# Mutating a minibinder against an Ap4A hydrolase

The target is the diadenosine tetraphosphate (Ap4A) HIT family hydrolase from Thermosporothrix.

Target sequence: MQQQSSISAASAYQCPFCQKEHLSGYILRESASFYIVVDHAPLLKGHLLIIPKKHYSCYGAVPAELDNELQELKQEVAHFFSCFYQQIAYWEHGVFHQSVFHAHLHCFPLGPARYDLSEQLHVHIVKSQDDVRQWYQQHGHYFYFQSPSQPEQQGLIFPPDRGIYDRIARQVIWPSVAAQTGQTRWHTAAERLAVGQPAIAETRLYWKQFQTGCQIS

Starting minibinder sequence: DDDEFGFDIMWVLAPFIDHPRVLEMRYDSREGLTYFGDDGVPALRIKRSQVEPALVDQLEDGQRYRVTVEADTERMRLVATRLERLPDAQ

Backbone model:
């Protein structure tokens, strides 16, 4: 029967990316429509997110009028990485394997590592955000990868296949994560946060230096 | 499992650390418990394996529940610790 009254609005779930208060200690850059944040538990030194202020499920749902602003921020992060880390790669879970259902673009300084994805994969080239929106409209799920190791710096979009995803993630992300952390899995939240604190501090310092023009090409 | 590399896990936990929340979710035997946002898109999922064992037998495919969700910071996952079955809309 009715044993419990409704819980107050204060206990209702709100997406962690919709509340600026949850991001305020991690925000490096705020534009009209986006935040650039350092991840609060980085997988790698320099792990950043580009997050729209409005709640869109994934970047396939972000309207086209935001594309120029997004591109400028992607270039800003790429320049930052070239100055303080290594060449950028972009990664997104478009609903598939997505754990926070608010668009966020992972930015990793992975460097010029080569990834041979052509032999066993049917790849789909992304030339613009319109291609991502079209894919999302047609298929509803995807994951996305863009690396400077590709000849034309084009993005790749993939259907939601666990085998393909596992293979790509293990070739692209995992080697760098394992090399830096010495771990492939954390046991507790406290352990994960403690491991991340030095990386966050370094990235915030580097971003401050970047903004003062210490490394402008 | 679904986030093998831990891309988002700490962001997922953050709203629940020291703050259990009560959510209306729908159970699907394949997807688990799902909370839908205003646009009807999944916003949060709790797998069957994340439900307290004593509660698992209550879960029926297609049914809606009022679910208490808590952070298990020792295991770095969310846990459903209470279920209250909701009546059908009509």
């Amino acid at each position: 029967m009715q044993q419990q009254s409704s819980i107050s609005a204060a206990s209702a779930y709100q997406c962690p990316f919709c509340q600026k208060e949850h991001l305020s200690g991690y925000i490096l850059r705020e534009s009209a429509s986006f935040y650039i944040v350092v991840d609060h538990a980085p997988l790698l030194k320099g792990h950043l997110l580009i997050i729209p202020k409005k709640h869109y499920s994934c970047y396939g749902a972000v309207p086209a009028e935001l594309d120029n602003e997004l591109q400028e921020l992607k270039q800003e992060v790429a320049h930052f990485f070239s100055c303080f880390y290594q060449q950028i790669a972009y990664w997104e879970h478009g609903v598939f394997h997505q754990s926070v259902f608010h668009a966020h673009l992972h930015c990793f300084p992975l460097g010029p590592a080569r990834y041979d994805l052509s032999e066993q994969l049917h790849v789909h080239i992304v030339k613009s955000q319109d291609d991502v929106r079209q894919w999302y409209q047609q298929h509803g799920h995807y994951f996305y990868f863009q690396s400077p190791s590709q000849p034309e710096q084009q993005g790749l979009i993939f259907p939601p296949d666990r085998g393909i995803y596992d293979r790509i993630a293990r070739q692209v992300i995992w080697p760098s994560v394992a090399a830096q952390t010495g771990q492939t899995r954390w046991h507790t939240a406290a352990e994960r946060l403690a491991v991340g604190q030095p990386a966050i501090a370094e990235t915030r310092l580097y971003w401050k230096q970047f903004q003062t023009g210490c490394q402008i090409s | 499992d679904d986030d093998e590399f831990g891309f988002d896990i700490m962001w997922v936990l953050a709203p629940f650390i020291d703050h259990p929340r009560v959510l209306e979710m729908r159970y699907d035997s394949r997807e688990g418990l799902t909370y839908f946002g205003d646009d009807g898109v999944p916003a949060l999922r709790i797998k069957r394996s994340q439900v307290e064992p004593a509660l698992v037998d209550q879960l029926e495919d297609g049914q809606r529940y009022r679910v208490t969700v808590e952070a298990d910071t020792e295991r770095m996952r969310l846990v459903a610790t209470r279920l209250e079955r909701l009546p059908d809309a009509q």

Nothing here is measured: all structures and outcomes are computed predictions.

## Design 1: V22→E

With V22→E, the minibinder is expected to bind about as well as the starting sequence, which remains the working design. V22, in the binder's first strand, only grazes target S11, and glutamate finds no lasting partner, so little seems to depend on this side chain.

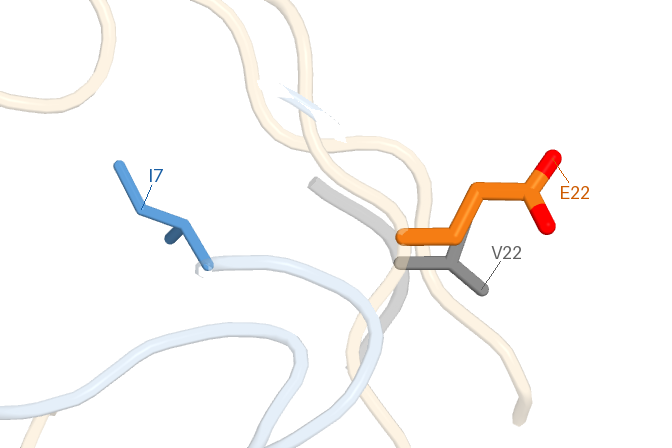
V22→E near target I7, with the old side chain in gray, the new one in orange and the target in blue. The close-ups each come from a single predicted structure, whose polar contacts are dashed; the text counts only contacts that most of the models share.

## Design 2: F16→R

F16→R is expected to give a much weaker binder. F16, in the binder's first helix, rests against target Y13, whereas the arginine variant cannot be placed reliably. A flexible, charged side chain is probably a poor substitute for that ring.

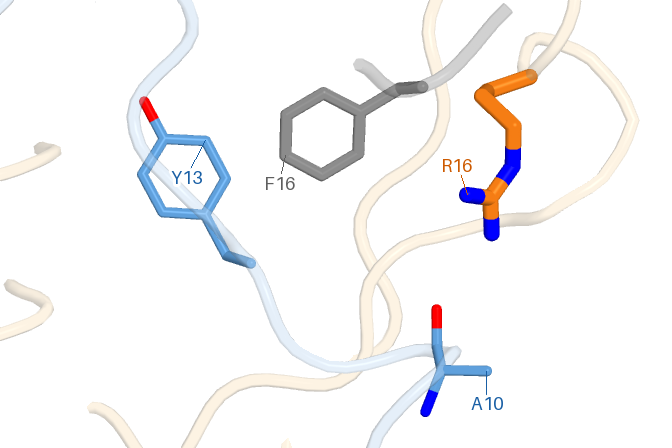
F16→R laid onto the earlier design's pose, beside target A10 and Y13.

## Design 3: F7→P

The F7→P variant is expected to be a weaker binder. From a binder loop, F7 reaches into a pocket of target L43, W91, H93, H106, F108 and I173. Proline keeps most of these neighbors but loses I173. Binder E4 also loses its salt bridge to target R170, and binder G6 its backbone hydrogen bond to target R192. Proline likely underfills the pocket and distorts the loop.

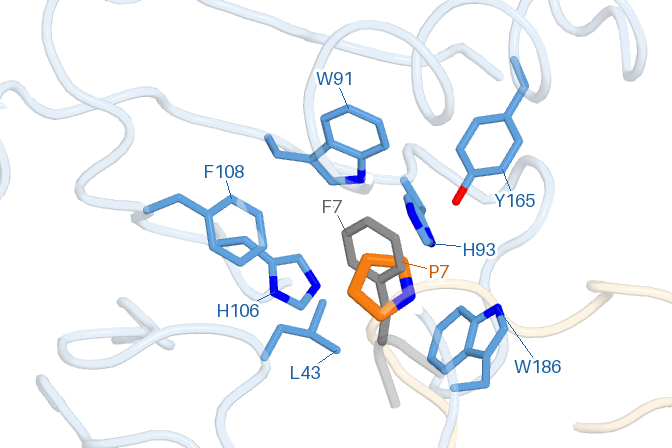
F7→P among target L43, W91, H93, H106 and F108.

## Design 4: P20→L

A much weaker binder is expected from P20→L. This binder loop residue has no stable contact with the target, yet the variant has no dependable binding mode. Contacts do not explain the result; proline's rigidity may help shape the loop.

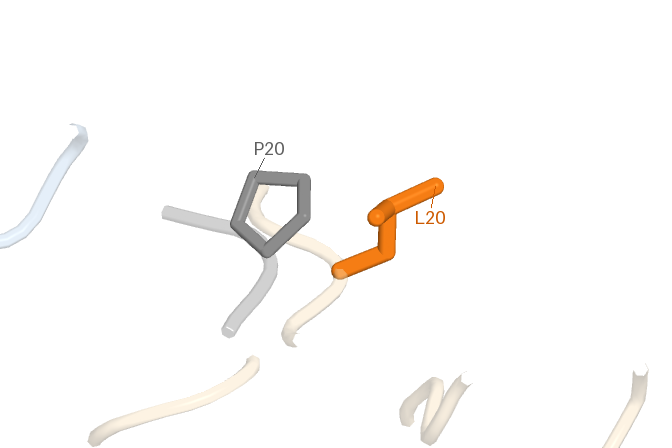
P20→L, with no target residue close enough to draw.

## Design 5: T73→I

T73→I is expected to weaken binding greatly. Binder T73 lies in a loop against target A189, their backbones joined by a hydrogen bond. With isoleucine the complex becomes uncertain, perhaps because the loop needs a smaller or more polar residue to position its backbone.

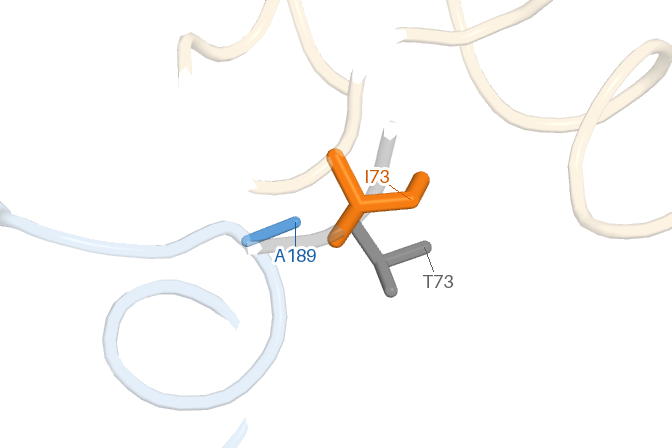
T73→I beside target A189.

## Design 6: F7→Y, A14→V, V22→S and M76→K

Together, F7→Y, A14→V, V22→S and M76→K are expected to make a far weaker binder. Binder A14 and V22 are peripheral, but F7 fills its pocket and M76 lies along target W186, T188, A189 and R192. No reliable complex emerges. A buried hydroxyl or a lysine near target R192 could be costly, though neither is tested alone.

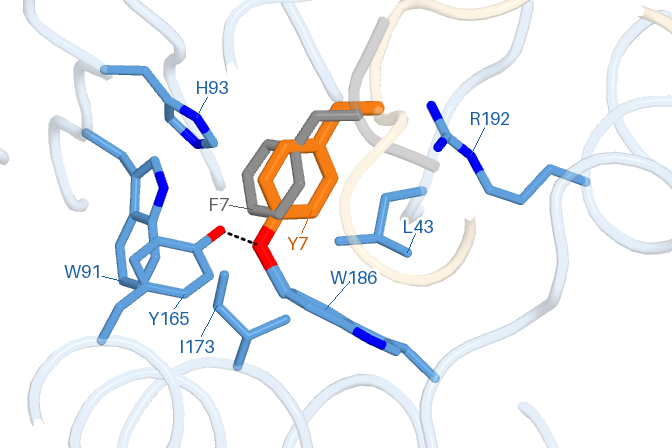
F7→Y among target L43, W91, H93, Y165 and I173.

## Design 7: M10→Q, R21→L, L23→A and L44→W

The design carrying M10→Q, R21→L, L23→A and L44→W is expected to be a much weaker binder. Binder M10 nestles among target H40, A41, A189, R192 and L193, while the other mutated residues border target Y13. The variant's placement is unresolved, and disruption of either patch could be responsible.

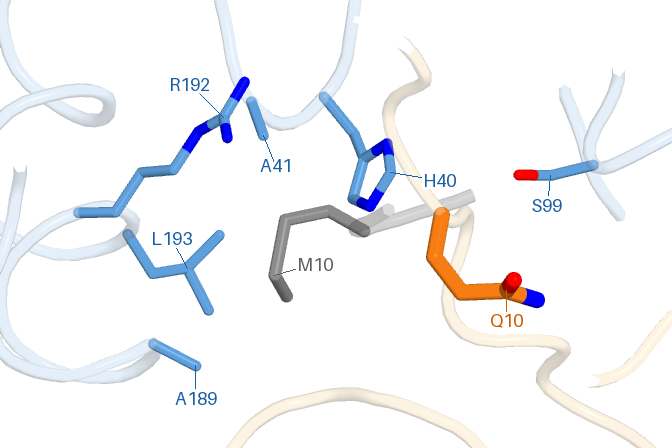
M10→Q among target H40, A41, A189, R192 and L193.

## Design 8: R75→Y and M76→T

Pairing R75→Y with M76→T is expected to yield a far weaker binder. Binder R75 has no steady partner, whereas M76 reaches target W186 and its neighbors. Threonine may be too short for that role, but the variant has no trustworthy pose and either mutation could matter.

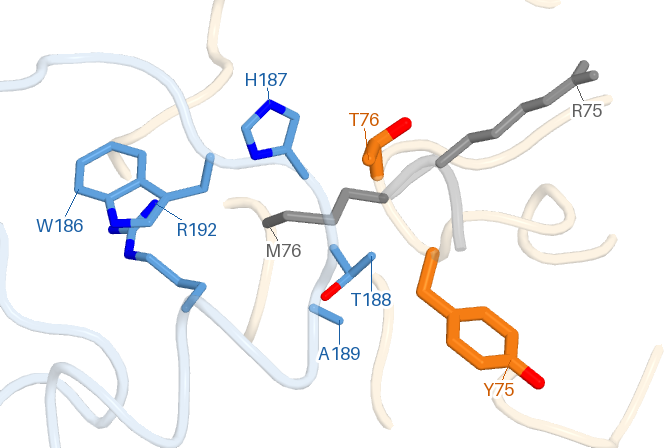
M76→T and R75→Y near target W186, T188, A189 and R192.

## Design 9: M10→P and V22→T

With M10→P and V22→T, the design is expected to be a weaker binder. Binder position 22 still skims target S11. Proline at position 10 retains target H40, A41 and L193 but loses A189, R192 and the backbone hydrogen bond to H40. Binder T73 also parts from target A189, and binder W11 from target P16. Proline's short reach and constrained backbone are plausible causes, though unproven.

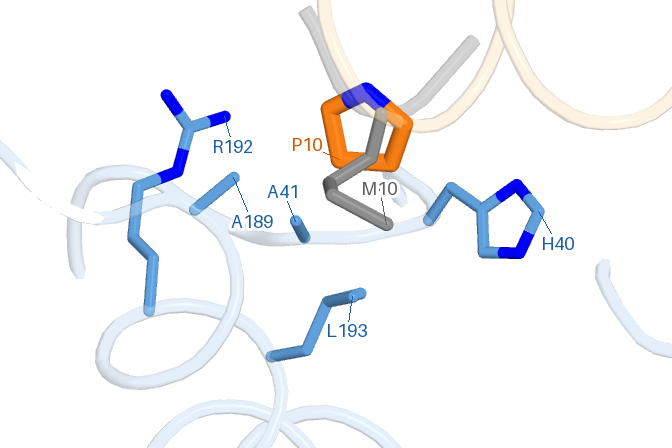
M10→P with target H40, A41, A189, R192 and L193.

## Design 10: E4→M and W11→N

The expected result of E4→M and W11→N is a much weaker binder. Binder E4 pairs with target R170, while W11 sits among target P16, F17, L23, Y26, D39, H40 and L49 and hydrogen-bonds to D39. The variant docks unconvincingly. Losing the large indole ring is the likelier cause, but the effects are not separated.

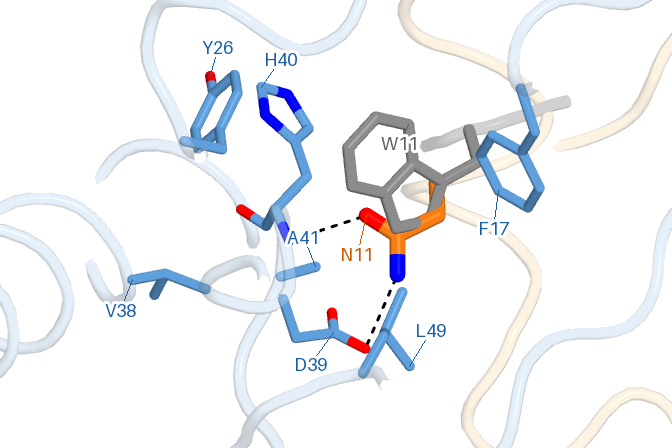
W11→N among target F17, Y26, D39, H40 and L49.

## Design 11: F7→P and T73→L

Combining F7→P and T73→L is expected to produce a far weaker binder. The mutations alter both the pocket-filling ring and the loop beside target A189, leaving no credible pose. F7→P alone does less harm, suggesting that leucine adds to the damage.

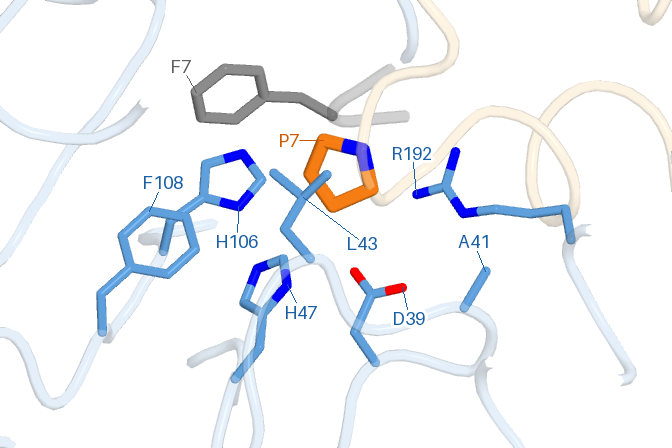
F7→P laid onto the earlier design's pose, near target L43, H106, F108 and R192.

## Design 12: G6→D

G6→D is expected to make a stronger binder, and this becomes the working design. Glycine's backbone hydrogen bond to target R192 gives way to a bond from aspartate to target S99. Binder E4 trades its salt bridge with target R170 for contact with R185, and binder Y35 meets target A10. A polar side chain that reaches S99 may anchor the loop better.

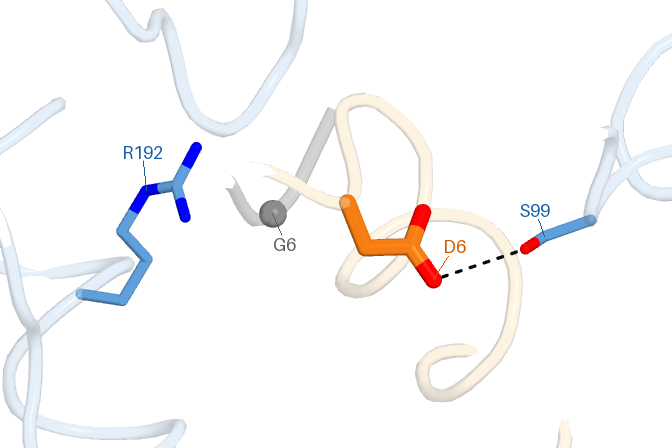
G6→D with target S99 and R192.

## Design 13: K47→R

Adding K47→R is expected to leave a weaker binder. The lysine, in a binder loop, has no persistent target contact. Arginine brushes target H97 and Q98, and binder F5 gains a backbone hydrogen bond to target Y165. These gains do not explain the decline.

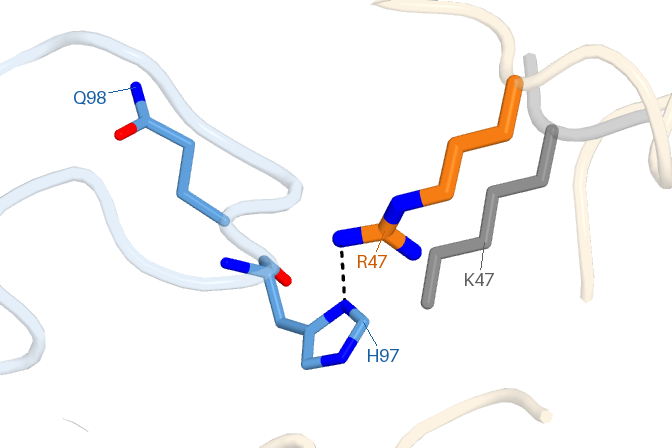
K47→R near target H97 and Q98.

## Design 14: P15→Q and K47→R

P15→Q with K47→R is expected to give a stronger binder, and both enter the working design. Binder P15 touches target Y13; glutamine keeps that contact, adds target Q14 and hydrogen-bonds to its backbone. Binder V12 and L23 gain contacts with target Y13 and A12, respectively, although binder E4 loses target R185. Since K47→R alone is unfavorable, the gain points to glutamine, probably through its amide's ability to donate a hydrogen bond.

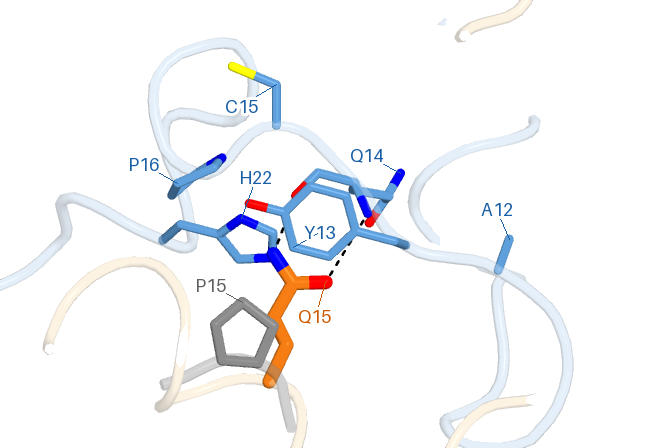
P15→Q beside target A12, Y13, Q14 and P16.

## Design 15: L13→M, F16→L, D39→S and M76→H

The set L13→M, F16→L, D39→S and M76→H is expected to make a much weaker binder. Binder M13 settles against target A189, L16 still meets target Y13, and S39 stays marginal. Binder H76 hydrogen-bonds to the backbones of target W186 and H187 but loses methionine's contacts with A189 and R192. The new bonds may not repay poorer nonpolar packing, though no single cause is clear.

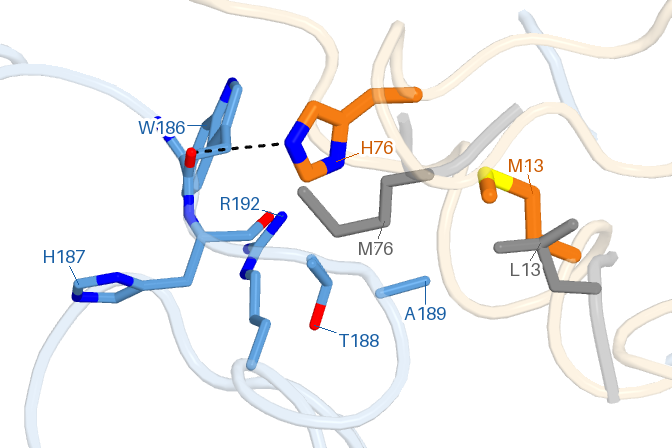
M76→H and L13→M near target W186, H187, T188, A189 and R192.

## Design 16: D6→T, R21→V, Y35→E and V41→Q

With D6→T, R21→V, Y35→E and V41→Q, the design is expected to be a stronger binder, and all four are carried forward. Threonine preserves the hydrogen bond to target S99 while adding contact with H97 and Q98. Binder V21 leans on target A12, replacing arginine's hydrogen bond to that backbone. Binder E35 largely gives up target Y13, and Q41 just reaches target S57. Closer packing around the S99 loop may help, but the credit belongs to the group.

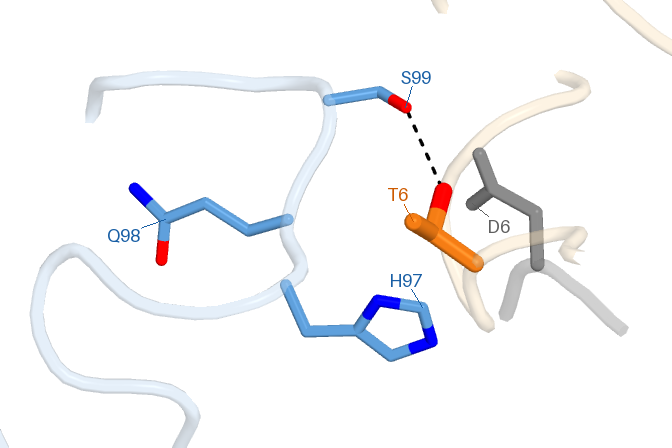
D6→T beside target H97, Q98 and S99.

## Design 17: R45→Q

R45→Q leaves expected binding about the same, so the working design keeps arginine. From the binder's third strand, either side chain lies against target F101, suggesting that this contact does not need a charge.

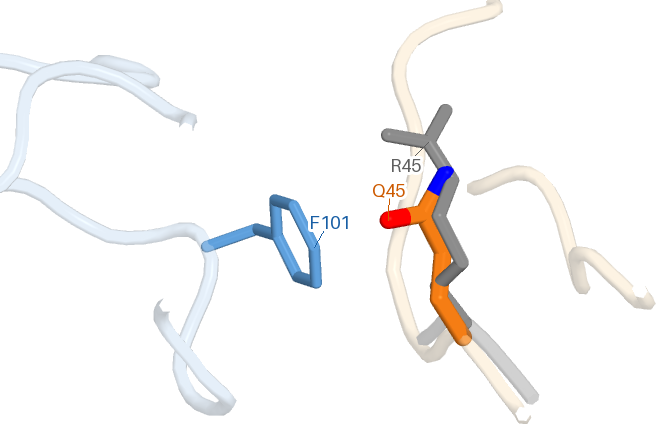
R45→Q beside target F101.

## Design 18: Q15→F

Q15→F is expected to give a far weaker binder and is not kept. Binder Q15 touches target Y13 and hydrogen-bonds to the backbone of target Q14; with phenylalanine, no convincing complex forms. The ring cannot supply that bond and may also crowd a site where the smaller proline fits.

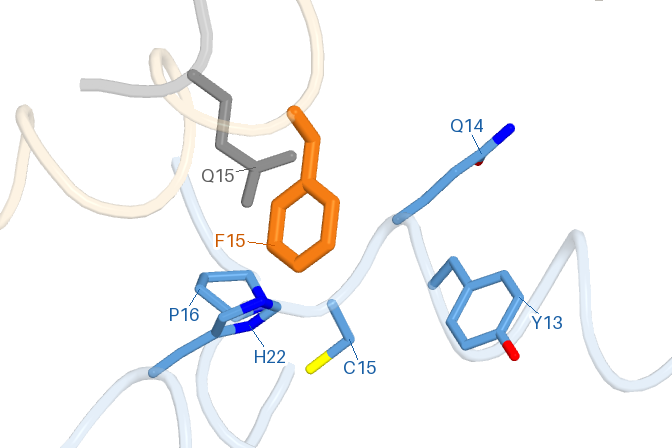
Q15→F near target Y13, Q14, P16 and H22.

## The final design

The best overall is design 16, expected to be a far stronger binder than the start. It carries G6→T (by way of aspartate), P15→Q, R21→V, Y35→E, V41→Q and K47→R.

Final sequence: DDDEFTFDIMWVLAQFIDHPVVLEMRYDSREGLTEFGDDGQPALRIRRSQVEPALVDQLEDGQRYRVTVEADTERMRLVATRLERLPDAQ

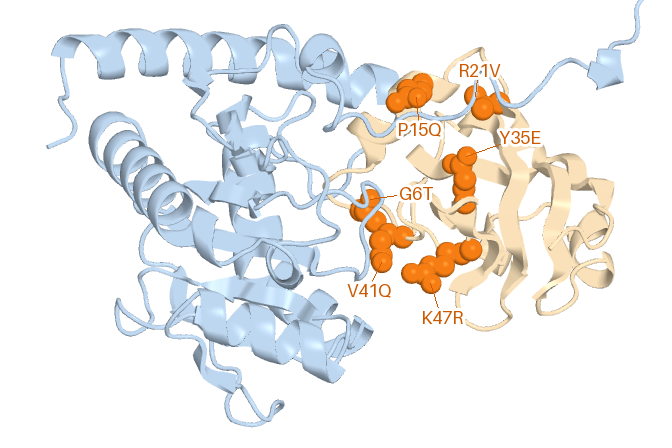
The whole final complex, with the target in pale blue, the binder in pale orange and side chains that differ from the start as orange spheres.

## What this target wants from a binder

The predictions favor keeping a core of large hydrophobic side chains. Binder F7 fills the pocket around target W91 and F108, M10 lies between target H40 and L193, and W11 combines broad packing with a hydrogen bond to target D39. On the flanks, they favor phenylalanine at binder position 16 against target Y13, and threonine at 73 and methionine at 76 near target A189. The evidence for M10, W11 and M76 comes only from contacts and combined mutations.

Around this core, the predictions favor polar side chains with specific partners: threonine or aspartate at binder position 6 for target S99, and glutamine at 15 for the backbone of target Q14. Binder D8, never varied, hydrogen-bonds to target S99, V100 and H104. Binder positions 22 and 45 appear more forgiving.

The predictions disfavor proline at binder position 7 and possibly 10, phenylalanine at 15, arginine at 16 and bulky aliphatic residues at 73. They also favor keeping binder P20, which shows that a residue can matter without touching the target.